# Variants of a minibinder against a universal stress protein

The target is a universal stress protein from Chamaesiphon.

Target sequence: MLQKILIATGDSPESAEVFKSGLTLAQKYGAQISVLHVLNLFQNGFELVGTPMMGGTYPIMNDLAIQQYQKELQDREQQGMERLESYAREAIAINIKVEIFQNLGDAGRTICETAKNYAADVIVMGRNQKSMLSEIFLGSTSNYVLHHAPCSVLVIQQKSSMN

Starting binder: SGPKTPMTVLFNGRERRIIIEPVRDAKGRPRVLVEAKNAYVLLPRYDRELLVYLLDAPAPHLN

Computed backbone of the complex, before any changes:
């Protein structure tokens, strides 16, 4: 029934729980896994500097902001690959066939495209909630995936320490 | 979307409460969204056996 599981991870500590849930599912049901890390291009905010003459606002990044953004992106890329390699070692240690991918782009679109290309039977992903706000339903990435996925989706909800 | 339907289902001899909601994807195709205690599951149609598989993962025993 389940043969190919796509595990979508990000930069948050909760990604380890998402991976372990997907790995447990794979072990229990004899599936192979693909572990995807999506590197979000616009995680850092941009300072918007506008020219009101034209009634519009055009984002501008100075050279220092660009250099800092590029360094941060390289650091996140390296740290993400190290996590992916660690996840792969965990899967190999219990004889689960594993692939790892790291893709740059919008998380929702990348997850859905990777699932299609991998022919995933199910996408396993987390719900990233940093704020104490109780979101009405789902985050934007999870909502996009639930509406566009080519297969079944399992979204793991992180429990708050609050009641 | 359609009405949310609470259900109690038996997973490996244990009762679990779920909420089933008919939804539509971005292309208007019908889907089933299932809310459980610690997870959301999207299915092309209600499939109790698949839902049990997806929700019945134990805690990891890795290292």
């Amino acid at each position: 029934m389940l043969q190919k599981i796509l595990i979508a991870t990000g930069d948050s500590p909760e990604s380890a729980e998402v991976f372990k849930s997907g790995l447990t599912l794979a072990q229990k049901y004899g599936a192979q896994i693909s572990v995807l890390h999506v590197l979000n291009l616009f995680q850092n905010g941009f300072e918007l500097v506008g020219t009101p003459m034209m009634g519009g606002t055009y984002p501008i990044m100075n050279d220092l902001a660009i250099q800092q953004y590029q360094k941060e992106l390289q650091d996140r890329e390296q740290q993400g690959m190290e996590r992916l390699e660690s996840y792969a070692r965990e899967a190999i240690a219990i004889n689960i066939k594993v692939e790892i991918f790291q893709n740059l782009g919008d998380a929702g679109r990348t997850i859905c495209e990777t699932a299609k290309n991998y022919a995933a039977d199910v996408i396993v992903m987390g719900r990233n909630q940093k704020s104490m706000l109780s979101e009405i339903f789902l985050g934007s990435t999870s909502n996009y995936v639930l509406h566009h996925a080519p297969c079944s989706v399992l979204v793991i909800q992180q429990k708050s320490s609050m009641n | 979307s359609g009405p949310k339907t609470p259900m109690t289902v038996l997973f490996n001899g244990r009762e679990r409460r779920i909420i089933i909601e008919p939804v539509r994807d971005a292309k208007g195709r019908p889907r089933v969204l299932v809310e459980a205690k610690n997870a959301y599951v999207l299915l092309p149609r209600y499939d109790r056996e698949l839902l049990v598989y997806l929700l019945d993962a134990p805690a990891p025993h890795l290292n």

All structures and binding effects described here are computed predictions, not experimental findings.

## The binder's fourth strand and its surroundings

The first mutant, R24K+P44R, alters the binder's second strand and a loop. The starting design cannot be placed reliably on the target, so its contacts are unknown. Given these edits, the binder is predicted to bind worse. Its placement stays uncertain. Losing proline may loosen the loop, but the two edits are not separated here.

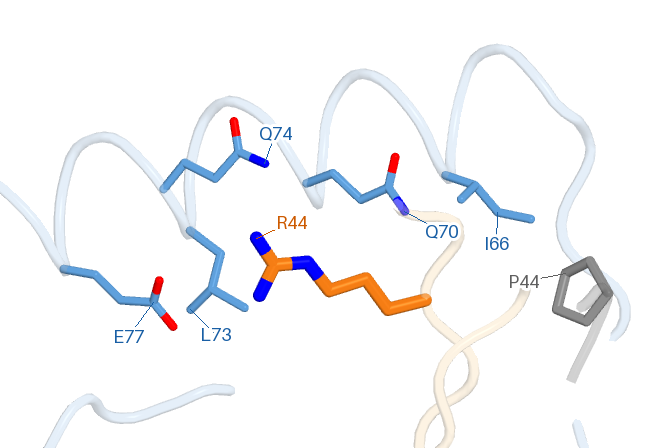
P44R near target I66, Q70, L73, Q74 and E77, with the earlier binder superposed on the mutant's pose (old side chain gray, new one orange, target residues blue). The close-ups each come from a single predicted structure, whose polar contacts are dashed; some don't hold up in repeat predictions, and the text doesn't count them.

L42F+A57R replaces a fourth-strand leucine and a helix alanine, neither with known partners. With this pair, the binder is expected to bind less tightly. No dependable complex emerges to show whether added bulk or charge is responsible.

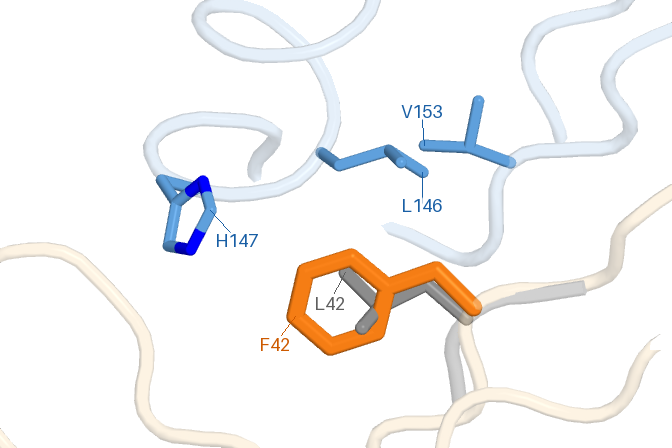
L42F beside target L146, H147 and V153.

N38D+A39I puts an acid in a loop and a branched side chain on the adjoining fourth strand. The modelled association seems to deteriorate. Contacts are unresolved before and after, and offer no explanation.

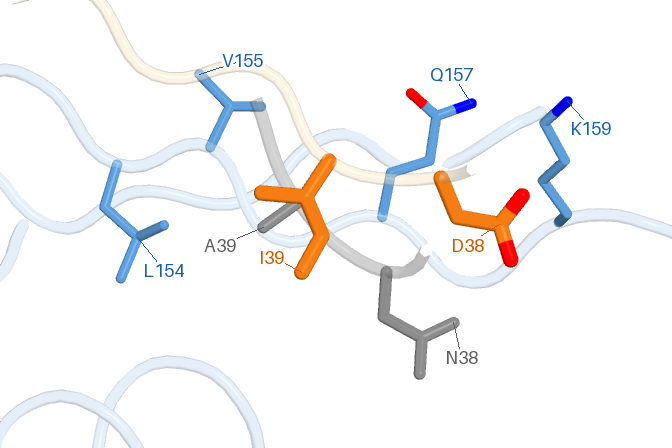
N38D+A39I with target L154, V155, Q157 and K159.

Y40V+L42E removes an aromatic ring from the fourth strand and turns its leucine into an acid. By prediction, this is a loss for binding. The complex is again uncertain, although reduced nonpolar surface is a possible cause.

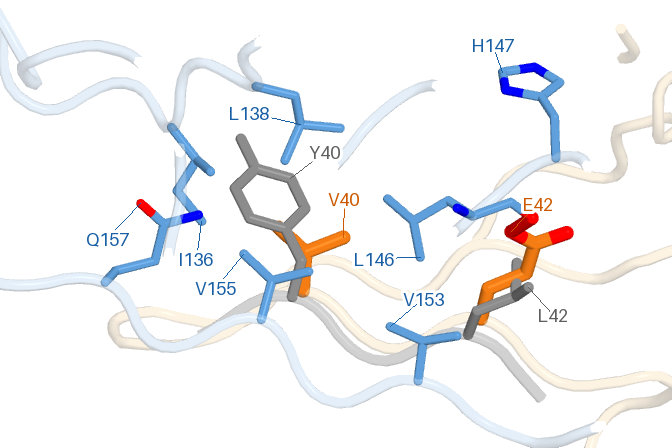
Y40V+L42E among target I136, L138, L146, H147, V153, V155 and Q157.

L43N+L55F makes one leucine polar, in the fourth strand, and another aromatic, in the helix. A binder given both is predicted to bind worse. No contacts can be assigned, and the cost could lie in the binder's own fold.

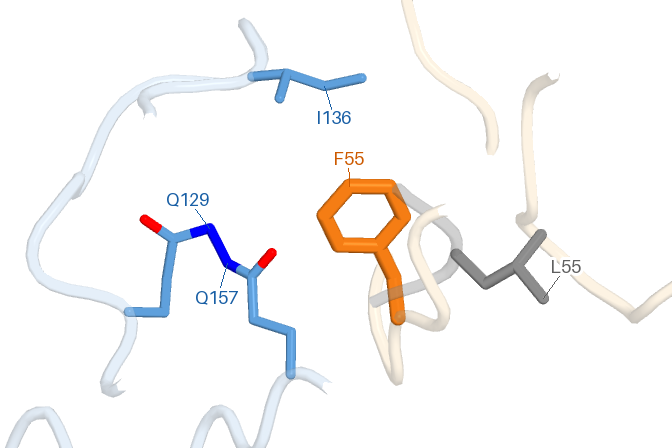
L55F near target Q129, I136 and Q157, with the earlier binder superposed on the mutant's pose.

A39V+D56E enlarges the fourth-strand alanine and lengthens an acidic helix residue. With these edits, weaker binding is expected. The mutant has no trustworthy placement from which to infer a cause, and the starting design remains the running best.

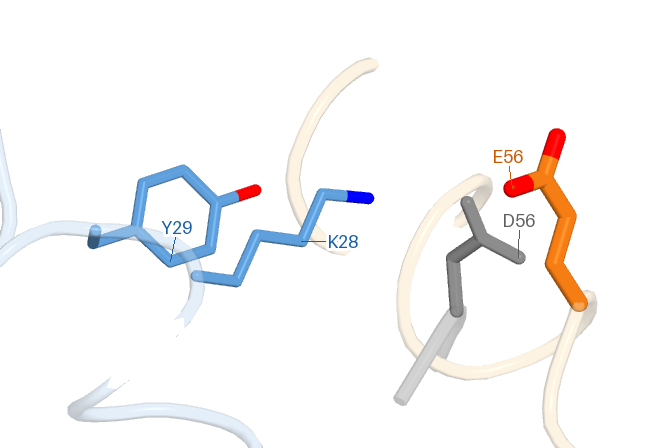
D56E beside target K28 and Y29.

V41I adds a methylene group to a fourth-strand valine whose partners are undefined. The predicted association seems to improve. The binder now takes up a well-defined position, with I41 against target L154. The longer side chain may fit that nonpolar surface better in this sequence background. V41I enters the running best.

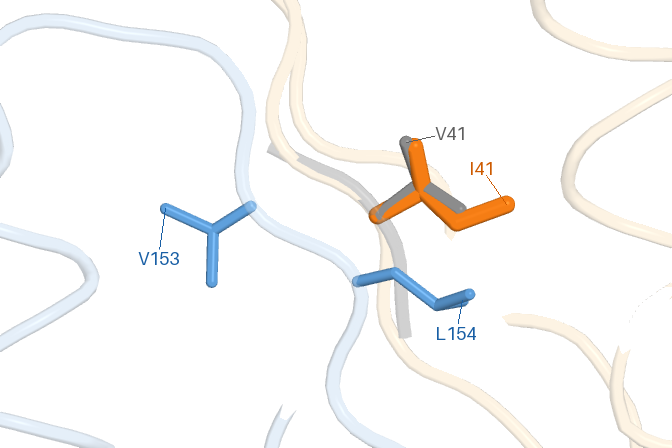
V41I beside target V153 and L154.

R24K, now alone, exchanges basic residues at a second-strand position that grazes target H147. The binder is expected to bind about as tightly, and the edit is not kept. Lysine makes the same glancing contact. This points to P44R as the likelier liability in the first mutant, although the backgrounds differ.

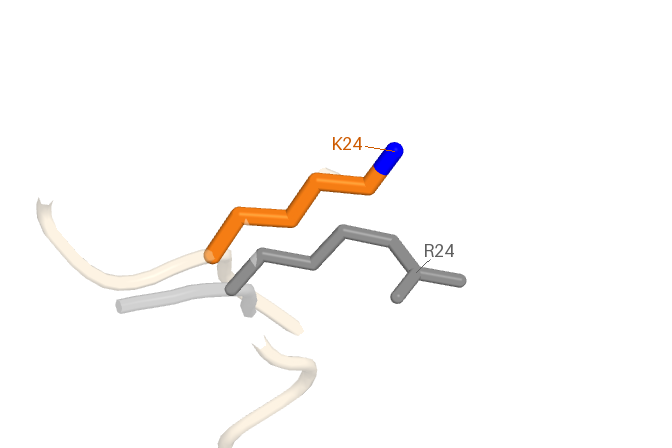
R24K, with no target residue near enough to draw.

A39V, also alone, replaces an alanine lying lightly against target L154, V155, I156 and Q157. The edit reads as a predicted loss for binding and is set aside. The binder can no longer be placed reliably. There may be little room for branching so near the target strand, consistent with the earlier pairs containing A39I and A39V.

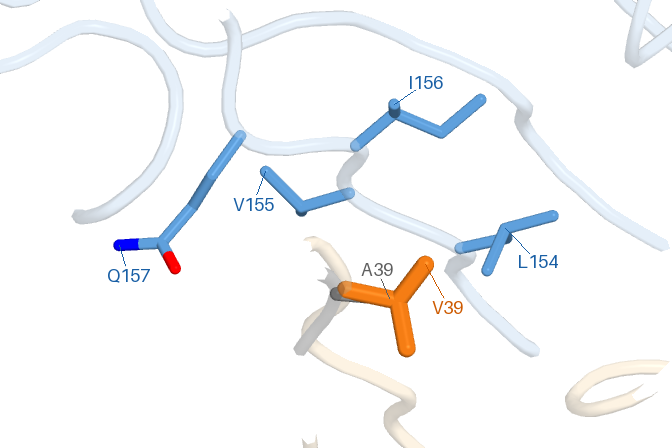
A39V alongside target L154, V155, I156 and Q157.

## The binder's helix

Y53D replaces a helix tyrosine that rests against target Y29. Given this edit, the binder is predicted to bind better. D53 keeps that contact, hydrogen-bonds to Y29, and lies against target K28, with which it forms a salt bridge. A carboxylate probably complements the lysine's charge and the target tyrosine's hydroxyl better than a ring does. Y53D joins V41I in the running best.

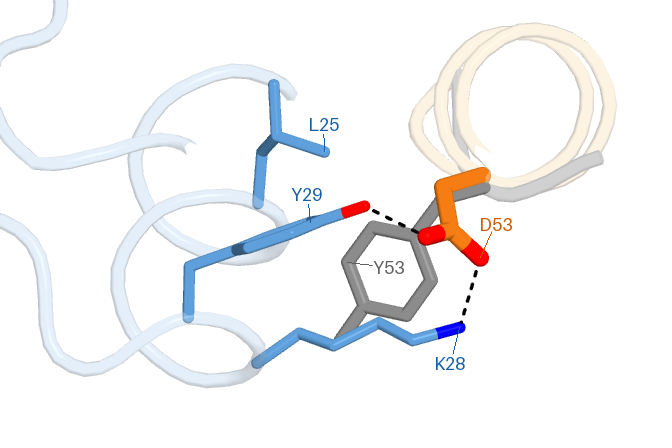
Y53D with target L25, K28 and Y29.

L62F changes a residue near the helix end that has no persistent contact with the target. Binding is expected to be about as tight as before. Phenylalanine finds no lasting partner either, which probably explains the indifference, and leucine is retained.

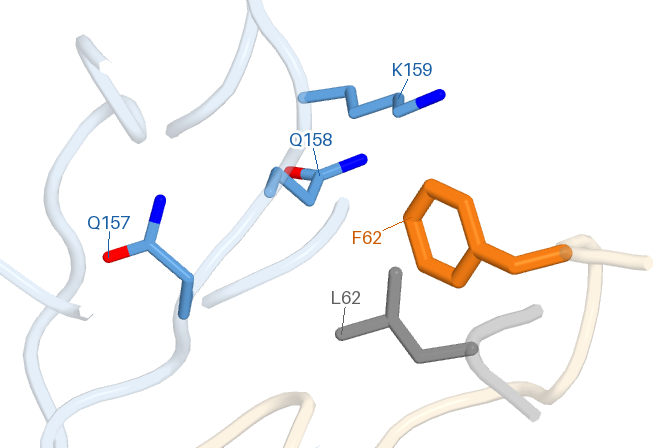
L62F near target Q157, Q158 and K159.

H61Y alters the preceding residue, which also lacks a stable target contact in the running best. The computed association seems to hold. Tyrosine likewise stays unengaged, so its larger ring apparently adds nothing, and histidine stays.

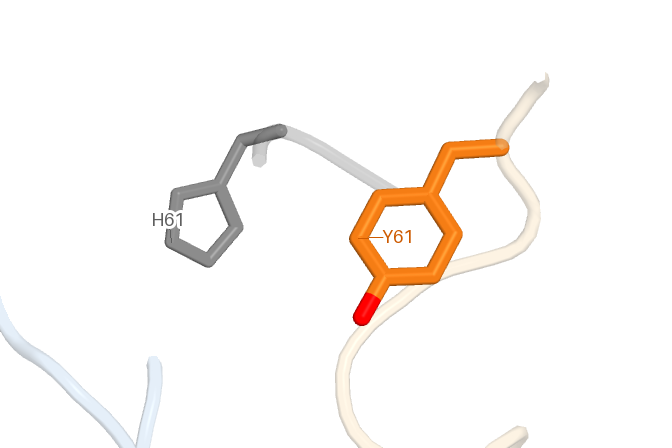
H61Y, with the earlier binder superposed on the mutant's pose and no target residue near enough to draw.

## The strands and helix together

R31L+L50F changes a third-strand arginine that brushes target A149 and a helix leucine that sits against target L2. By prediction, the pair is a large loss for binding, and it is dropped. The complex becomes too uncertain to assign contacts. Phenylalanine may crowd the leucine's site, or removing arginine may disturb the binder's sheet; neither edit is tested alone.

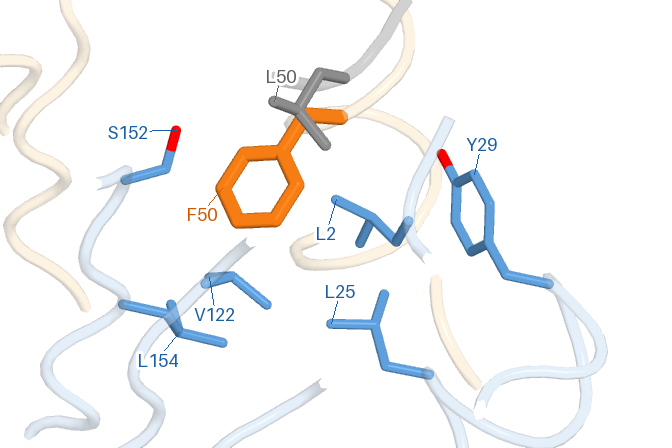
L50F among target L2, L25, Y29, V122, S152 and L154, with the mutant superposed on the earlier design's pose.

R17P+I41V replaces a second-strand arginine with no regular target partner and returns the isoleucine touching target L154 to valine. Given both edits, the binder is predicted to bind better. P17 makes no lasting contact, V41 only skims target V153 and L154, and binder A57 gains a contact with target S21. These contacts do not readily explain the result. Because isoleucine was favored earlier, proline may reshape the binder, or the preference at position 41 may depend on its surroundings. Both edits are carried forward with Y53D.

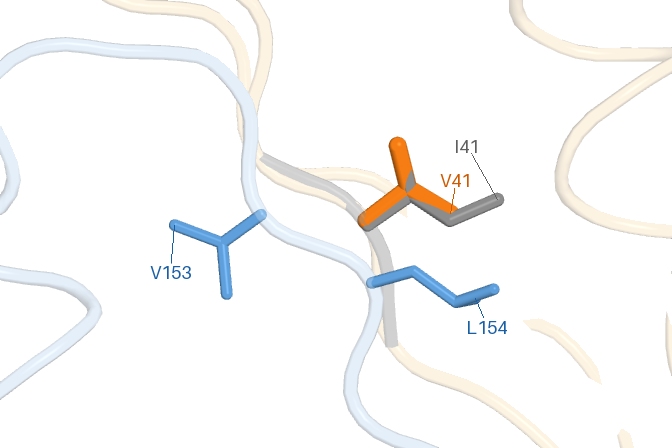
I41V beside target V153 and L154.

A57M lengthens a helix alanine nestled against target S21 and L25. With methionine, the binder is expected to bind less tightly, so alanine is kept. M57 reaches target T24, L25 and L154, but binder D53 loses its packing against target K28. The larger side chain may shift the helix, which would also fit the earlier pair containing A57R.

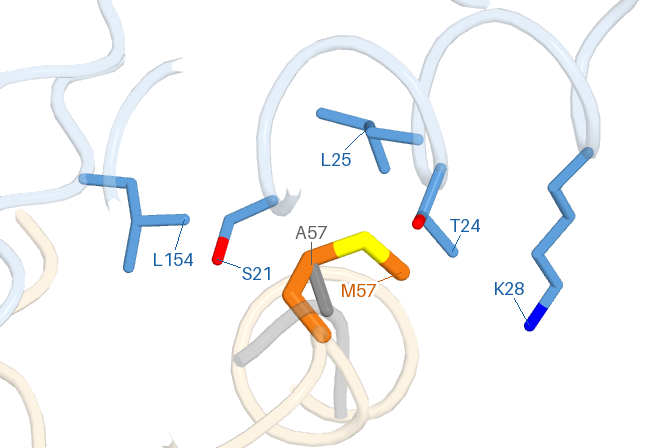
A57M among target S21, T24, L25, K28 and L154.

P58A replaces a helix proline in contact with target I156. The modelled association seems to improve. A58 touches both L154 and I156 of the target, although binder A57 gives up its packing against target S21. Alanine restores a backbone amide hydrogen and may let a more regular helix settle onto this nonpolar patch. P58A enters the running best.

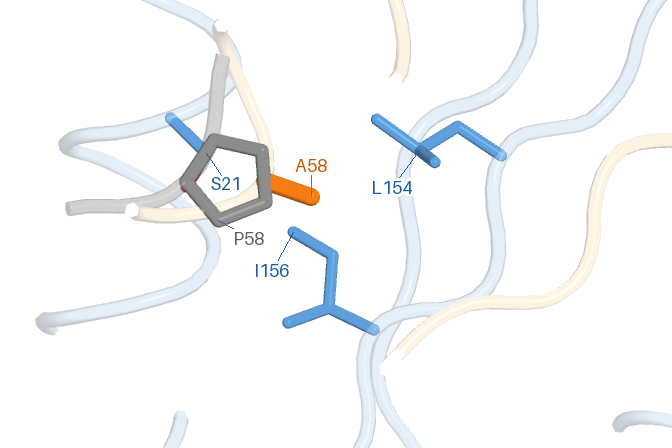
P58A with target S21, L154 and I156.

F11V+Y40T shrinks two aromatic residues. Binder F11, in the first strand, has no sustained target contact; Y40, in the fourth, leans on target L138 and Q157 and shares a backbone hydrogen bond with target V155. The pair reads as a predicted gain for binding and is kept. T40 preserves the backbone bond and now meets target L146, while V11 remains unengaged and binder L54 loses contact with target L154. Both new residues are β-branched and may suit their strands, but neither can be credited alone.

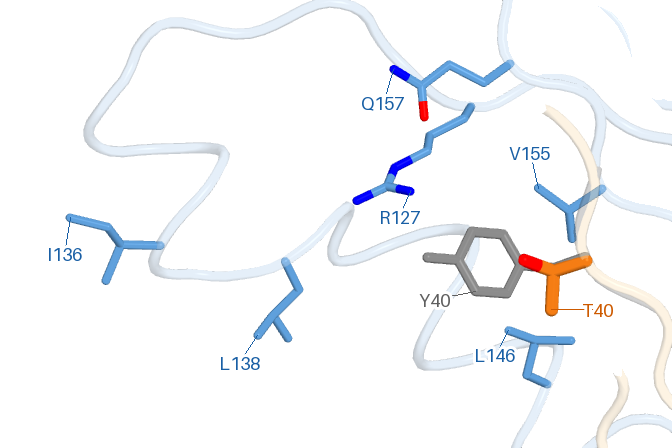
Y40T among target R127, I136, L138, L146, V155 and Q157.

## The whole interface

The best design overall carries F11V+R17P+Y40T+Y53D+P58A. It is predicted to bind far better than the starting design, and its interface is modelled with confidence.

Final binder: SGPKTPMTVLVNGRERPIIIEPVRDAKGRPRVLVEAKNATVLLPRYDRELLVDLLDAAAPHLN

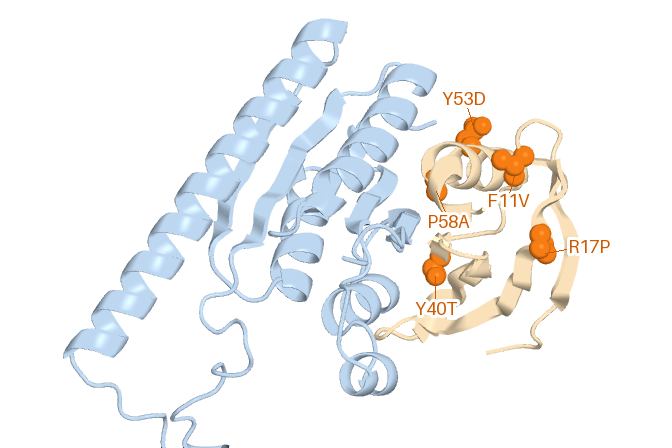
The final complex, with the target pale blue, the binder pale orange, and side chains that differ from the start as orange spheres.

The predictions favor a binder that pairs a strand with the target's C-terminal strand. Binder N38, T40 and L42 form backbone hydrogen bonds with target Q157, V155 and V153, respectively. Threonine at 40 and leucine at 42 also cover target L146, and binder P44 rests on target S152. Nearby, binder D25 and A26 meet target H147, A26 also touches target H148, and binder R29 hydrogen-bonds to the backbone of target A149.

Along the helix, the favored design has leucines at 50 and 54 against target L2 and L25, an aspartate at 53 for target K28 and Y29, and alanines at 57 and 58 for the close approach to target L25, L154 and I156. Binder H61 touches target E17 and I156 in the final complex, although larger rings at 61 and 62 bring no predicted benefit where tested. Position 41 accommodates valine or isoleucine, depending on context.

The predictions argue most directly against enlarging binder A39 or A57. With less certainty, because the evidence comes from paired edits, they also disfavor replacing L42, L43 or P44, and the combination R31L+L50F is best avoided.